Scientist: The target is the chaperone NapD from Burkholderiales: MPITPRFIHIQPEAPEACEEWHVAGVAVHCTPARIAGVAGAVALMTGAEVHASSPEGKLVVTLEGPTARAIAAQLEVLHQLEGVLSAALVYQHGEDAASMAEEMGHELQPQGLH

The starting nanobody is: EVQLVESGGGLVQPGRSLTLSCAASGFTISNYAMGWYRQAPGKQRELVAAIYKDGTYYADSVKGRFTISRDNAKNSIYLQMNSLRPEDTALYYCAAKDPSGKHYIYWGQGTQVTVSS

A model of the two together, with the target as the first chain:
Amino acid sequence: MPITPRFIHIQPEAPEACEEWHVAGVAVHCTPARIAGVAGAVALMTGAEVHASSPEGKLVVTLEGPTARAIAAQLEVLHQLEGVLSAALVYQHGEDAASMAEEMGHELQPQGLH
Amino acid sequence: EVQLVESGGGLVQPGRSLTLSCAASGFTISNYAMGWYRQAPGKQRELVAAIYKDGTYYADSVKGRFTISRDNAKNSIYLQMNSLRPEDTALYYCAAKDPSGKHYIYWGQGTQVTVSS
Repeated sequence: MPITPRFIHIQPEAPEACEEWHVAGVAVHCTPARIAGVAGAVALMTGAEVHASSPEGKLVVTLEGPTARAIAAQLEVLHQLEGVLSAALVYQHGEDAASMAEEMGHELQPQGLH
Repeated sequence: EVQLVESGGGLVQPGRSLTLSCAASGFTISNYAMGWYRQAPGKQRELVAAIYKDGTYYADSVKGRFTISRDNAKNSIYLQMNSLRPEDTALYYCAAKDPSGKHYIYWGQGTQVTVSS
């Protein structure tokens, strides 16, 4: 599972939609005092955007990325932001159904566990 | 066009302080989410602090030690870094994003901070 080379692996089904892309909608609730701080952090997350917010501390966040695993990692970051009380996935959509056959494996990439 | 120019990096001993500055041009920072990322060799770039309107964010690893601030008159943001530790050694980048729906983050060139005894 080393990270040095990418897995150069023949994907089982890759012909038609050469690329997969995933989007998700997340309902984030934070304390009202944290709205701007949470919005700022989300705005600076790659692939994340604050779509709407309310004075009560509800934010609608969209996530996008190349895999469902990337979406899950972004959602975990949202859960960990200071002042976030909840982050609930409202929808998730992938563009390429053939990409759903991703290999099961240990998480190899994230370098930022420290 | 849009530029972010960082300064203030250097070599310091553990426990000391540094202030990073980022001067922005080509846009008004008050309308943008602004922040500091850092990247140590062999690691992913991580968001350290962000400021948007009157709100701030800090990564757990720096909370209580680092303070982000904004000076709209100078179109600049700052990162006050206190109680520096060797693990804070990284290339620090200023970042800016228009929160109105664009996905592109503007990056500066980075300023090196090295904390070593």

Colleague: All structures and binding outcomes here are computed predictions, not laboratory measurements.

Scientist: Numbering sequentially along each chain, what does K97L do in the binder's CDR3?

Colleague: It is predicted to weaken binding greatly. Lys97 lies against target Ala43 and hydrogen-bonds to the backbone of Ala43 and Ala48. Leucine's side chain cannot donate to backbone carbonyls, which is the likely cause, though the variant has no reliable placement to inspect. The starting design remains the incumbent, the best so far.

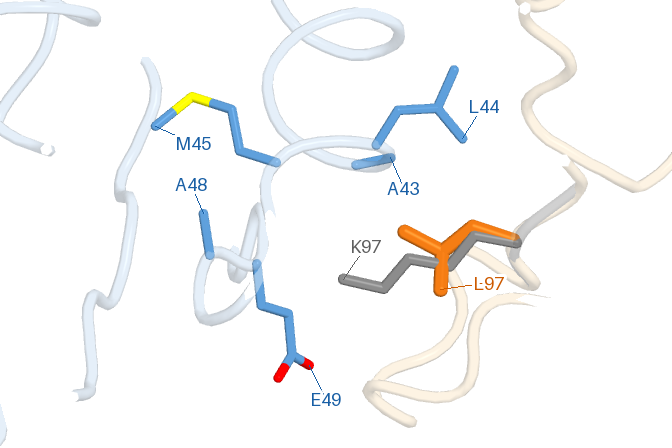
K97L overlaid on the earlier pose, with the old side chain gray, the new one orange, and target residues including Ala43 and Ala48 blue. The close-ups each come from a single predicted structure, whose polar contacts are dashed; the text counts only contacts that most of the models share.

Scientist: What about A33I in CDR1?

Colleague: Computed binding drops sharply, so alanine stays. Binder Ala33 rests against Gly40 in a target helix, whereas the variant cannot be placed with confidence. Such a close approach probably leaves no room for a branched side chain.

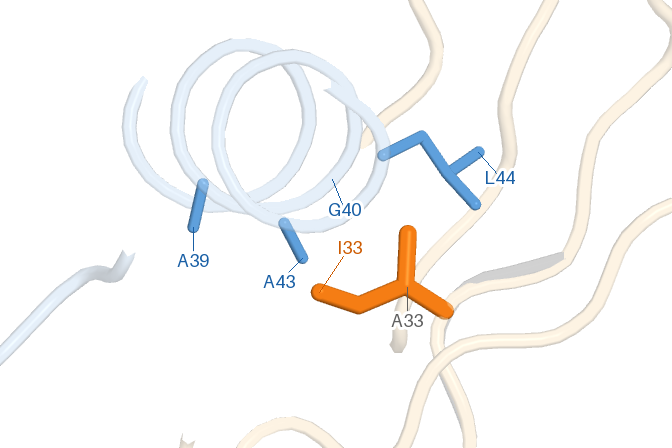
A33I overlaid on the earlier pose, near target Gly40, Ala43 and Leu44.

Scientist: And T56E in CDR2?

Colleague: The modelled interface improves, and this becomes the incumbent. Thr56 made a backbone hydrogen bond to target Arg34, while Glu56 only grazes Gly37. The pose shifts: binder Leu47 leaves target Leu44, but binder Tyr57 gains contact with target Gly37 and Glu82, including a hydrogen bond to the Glu82 backbone. The benefit may come from that repositioning.

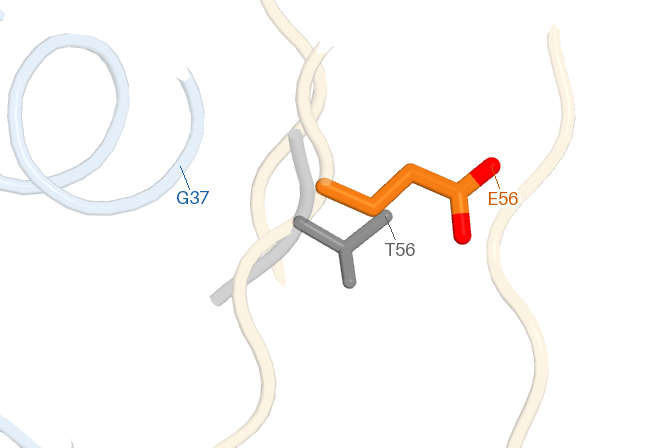
T56E beside target Gly37.

Scientist: How does the neighbouring change Y57F fare?

Colleague: It is expected to give a weaker binder, so tyrosine is kept. Phenylalanine still meets target Ala41 and Leu81 but loses Gly37 and Glu82. Its missing hydroxyl, which could bond to the Glu82 backbone, is the likely reason. A new salt bridge from binder Lys102 to target Glu64 does not compensate.

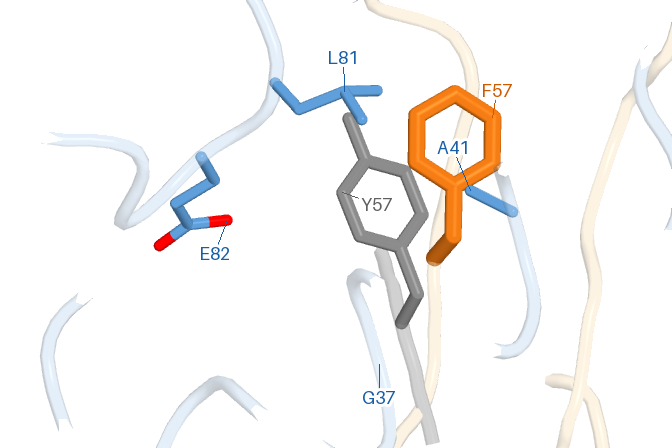
Y57F with target Gly37, Ala41, Leu81 and Glu82.

Scientist: What happens with Y52W+I105P, in CDR2 and CDR3?

Colleague: The pair is predicted to strengthen binding greatly, and both changes carry forward. Tyr52 met only target Gly40, while Trp52 covers Ala39, Gly40 and Ala43, small residues over which a broad ring can lie. Pro105 keeps target Thr46 but gives up isoleucine's contacts with Leu44 and Met45, and binder Tyr37 loses its hydrogen bond to the Leu44 backbone. This step cannot assign the credit to either change.

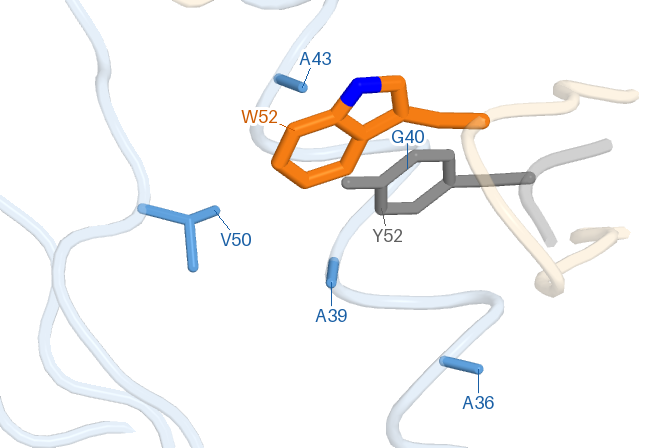
Y52W with target Ala39, Gly40 and Ala43.

Scientist: What does G55V do in CDR2?

Colleague: The modelled interface deteriorates severely, and the change is dropped. Binder Gly55 skims target Ala36 and Gly37, and with valine no dependable arrangement emerges. Valine may crowd the helix or resist a backbone turn that glycine allows.

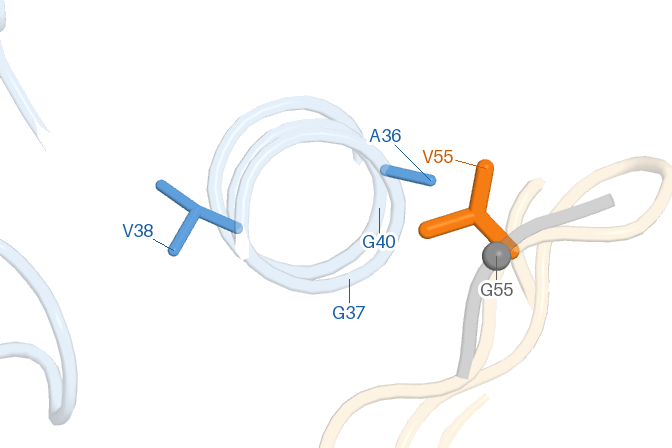
G55V overlaid on the earlier pose, near target Ala36 and Gly37.

Scientist: And W52Y+Y104V?

Colleague: Together they are predicted to be neutral, so the incumbent stands. Tyr52 holds target Gly40 and Ala43 but loses Ala39. In CDR3, Val104 hardly reaches target Thr46, against which Tyr104 rested. Either aromatic seems workable at 52 in this background, although the two changes could offset each other.

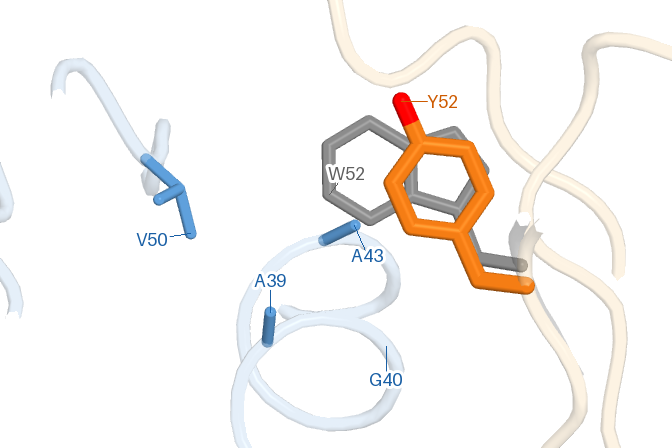
W52Y with target Ala39, Gly40, Ala43 and Val50.

Scientist: What comes of H103L in CDR3?

Colleague: Computed binding goes up, and Leu103 joins the incumbent. It preserves histidine's main-chain hydrogen bond with target Gly47 and its contact with Glu64, and adds packing against Trp21 and Gly47. A nonpolar side chain plausibly suits the tryptophan ring better, while the backbone bond needs no polar side chain.

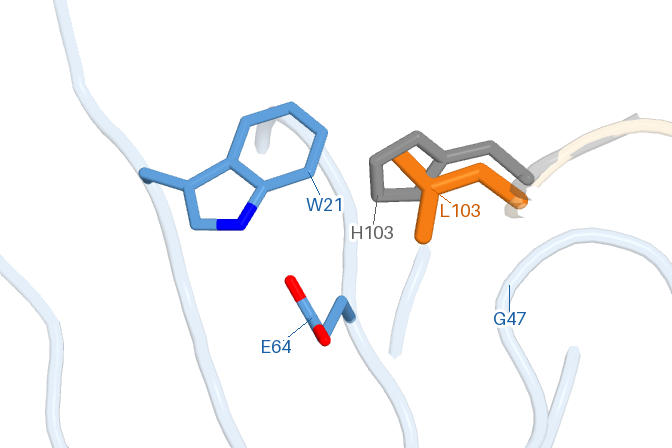
H103L with target Trp21, Gly47 and Glu64.

Scientist: How about K97L+G101N, in the same loop?

Colleague: That is predicted to be strongly deleterious, and neither change is kept. Binder Lys97 by now bonds to the backbone of target Ala43, Met45 and Ala48, while binder Gly101 just brushes Glu49. The variant's position on the target is uncertain. Losing lysine could be enough, given K97L alone, so the effect of Asn101 is unknown.

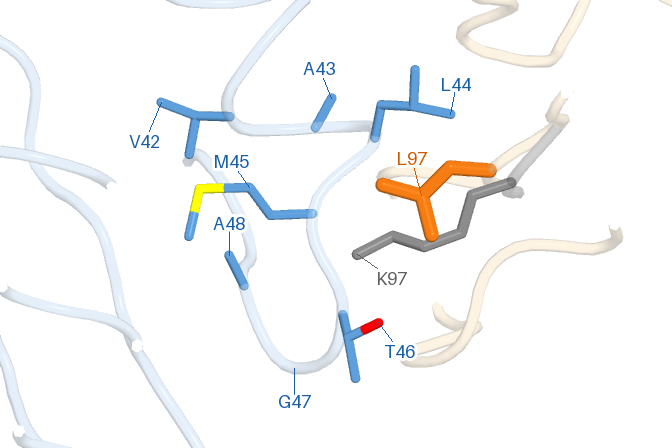
K97L overlaid on the earlier pose, near target Ala43, Met45 and Ala48.

Scientist: What about I29V in CDR1?

Colleague: Computed binding is about the same, and the incumbent keeps Ile29. Neither side chain makes lasting contact with the target, so removing a methyl group presumably leaves the interface alone.

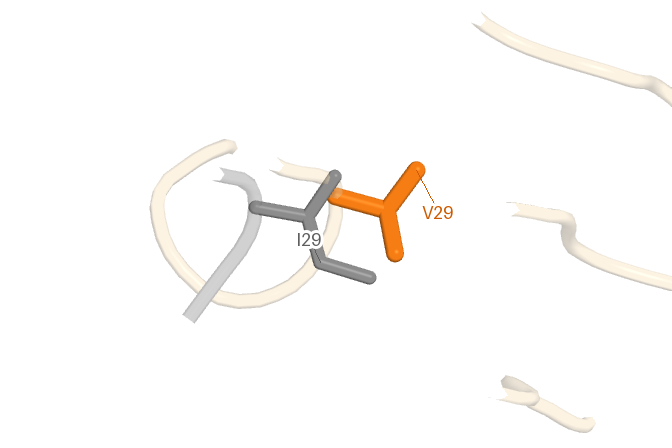
I29V, with no target residue close enough to draw.

Scientist: And A33Y?

Colleague: This is expected to be a much weaker binder and is set aside. Binder Ala33 now nestles against target Ala43 and Leu44, and the tyrosine variant yields no trustworthy placement. Taken with isoleucine, that suggests a tight limit on size.

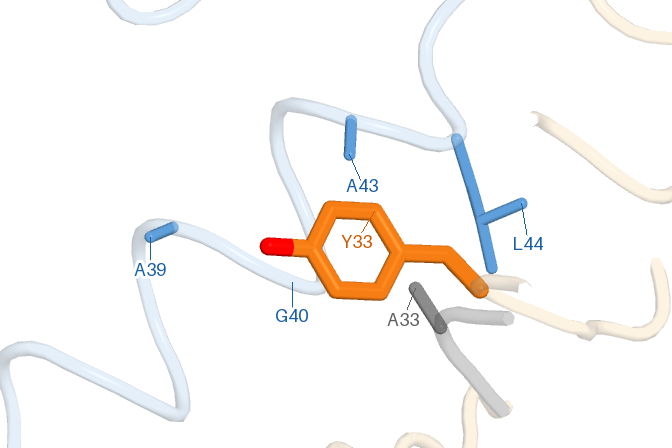
A33Y with target Gly40, Ala43 and Leu44.

Scientist: What does Y104N do?

Colleague: It is predicted to weaken binding, so Tyr104 stays. The ring lay against target Thr46, which asparagine scarcely reaches. Valine also lost most of that contact in a neutral pair, so the contact alone does not explain the result. Asparagine's polarity may matter, but the backgrounds differ.

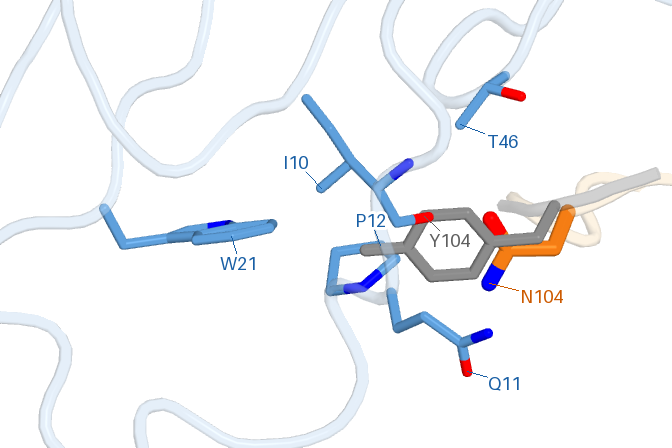
Y104N with target Thr46, Trp21 and Pro12.

Scientist: How does G35R+E56D turn out?

Colleague: Computed binding falls steeply, and both are discarded. Binder Gly35 in CDR1 lightly touches target Leu44, as Glu56 does Gly37, and the variant has no well-defined binding mode. A bulky, charged arginine beside that leucine is the more plausible culprit, but neither change is isolated.

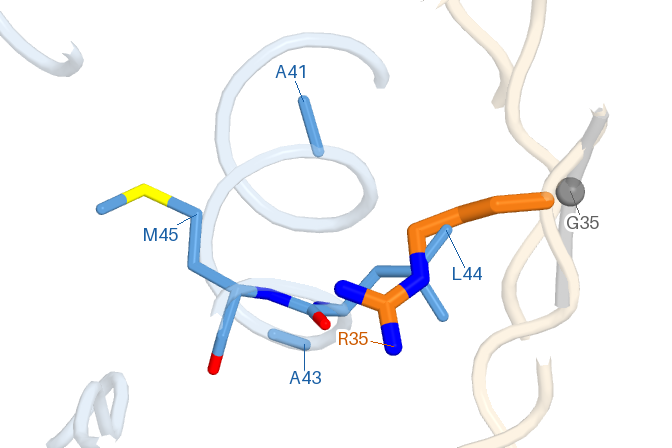
G35R overlaid on the earlier pose, near target Leu44 and Met45.

Scientist: What about W52P?

Colleague: The modelled interface deteriorates badly, so tryptophan remains. In the incumbent it spans target Ala39, Gly40, Ala43 and Val50, and with proline the complex cannot be modelled reliably. Proline removes the broad aromatic surface and may also distort CDR2.

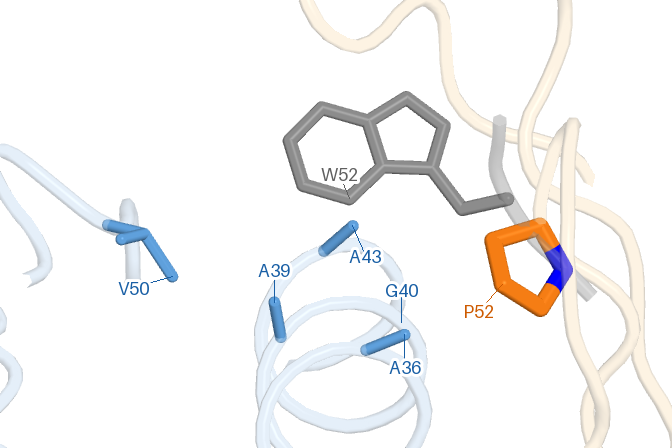
W52P with target Ala39, Gly40, Ala43 and Val50.

Scientist: And E56I?

Colleague: It is predicted to be neutral, and Glu56 is retained. Both residues only graze target Gly37, and a new contact between binder Ala95 and target Leu44 brings no clear gain. Since isoleucine serves as well, the earlier benefit of glutamate probably did not depend on its charge.

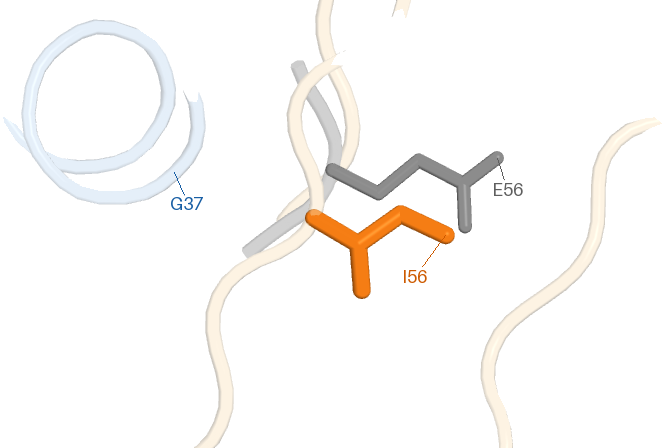
E56I beside target Gly37.

Scientist: What happens with W52V?

Colleague: Computed binding goes far down, leaving the incumbent in place. Valine keeps target Gly40 but loses Ala39, Ala43 and Val50. Comparing tryptophan, tyrosine, proline and valine suggests that being nonpolar is not enough here without the reach of an aromatic ring.

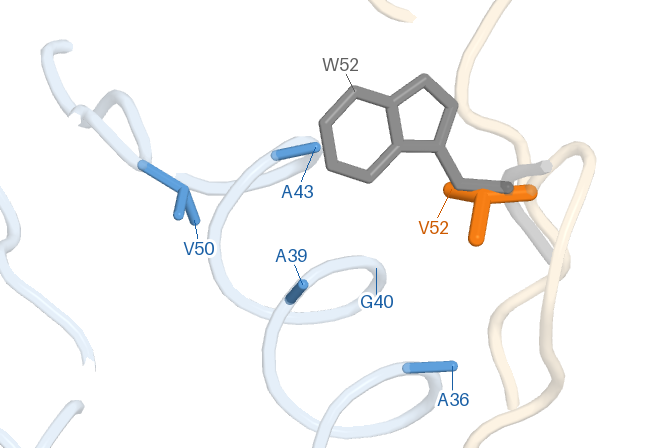
W52V with target Ala39, Gly40, Ala43 and Val50.

Scientist: How does Y57F+Y104R fare?

Colleague: It is expected to be a far weaker binder, and both tyrosines stay. Phe57 keeps target Gly37, Ala41 and Leu81 but loses the contact and hydrogen bond with Glu82. Arg104 gives up target Thr46 and finds no stable partner. Single changes at each position lowered predicted binding, so both may contribute.

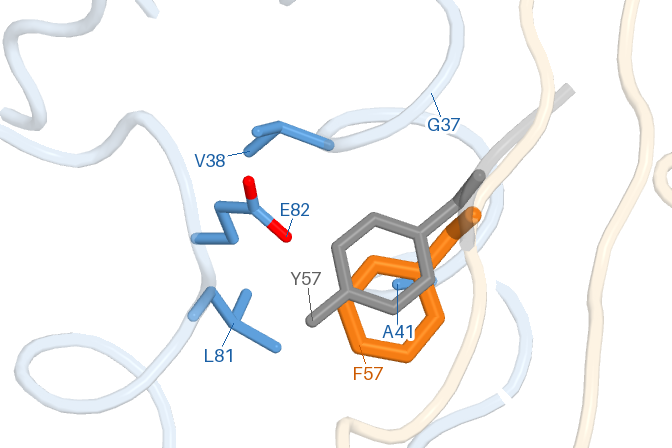
Y57F with target Gly37, Ala41, Leu81 and Glu82.

Scientist: Which design comes out best overall?

Colleague: The one carrying Y52W+T56E+H103L+I105P, which has a confidently modelled interface and is predicted to bind far more strongly than the start: EVQLVESGGGLVQPGRSLTLSCAASGFTISNYAMGWYRQAPGKQRELVAAIWKDGEYYADSVKGRFTISRDNAKNSIYLQMNSLRPEDTALYYCAAKDPSGKLYPYWGQGTQVTVSS

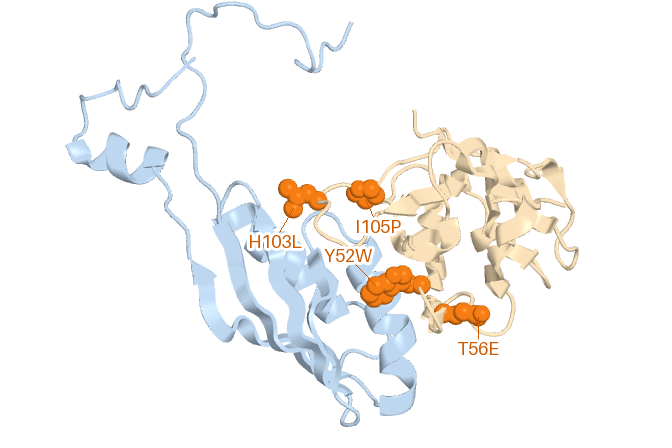
The final complex, with the target pale blue, the binder pale orange and the side chains that differ from the start as orange spheres.

Scientist: So what does this target want from a binder?

Colleague: The predictions favor covering the small residues of its helix and hydrogen-bonding to its exposed backbone. On the binder, that means a broad aromatic at 52 over target Gly40 and Ala43, tyrosine at 57 to reach the Glu82 backbone, and lysine at 97 for the backbone of Ala43, Met45 and Ala48. They also favor leucine at 103 beside target Trp21 and tyrosine at 104 against Thr46. Binder Pro105 meets Thr46 too, though its own contribution is unresolved.

Binder position 56 accepts glutamate or isoleucine, and 29 tolerates valine. The predictions argue against bulk at binder Ala33 and Gly55, and probably Gly35, against valine or proline at 52, against asparagine and perhaps arginine at 104, and against removing the hydrogen-bond donors at 57 and 97.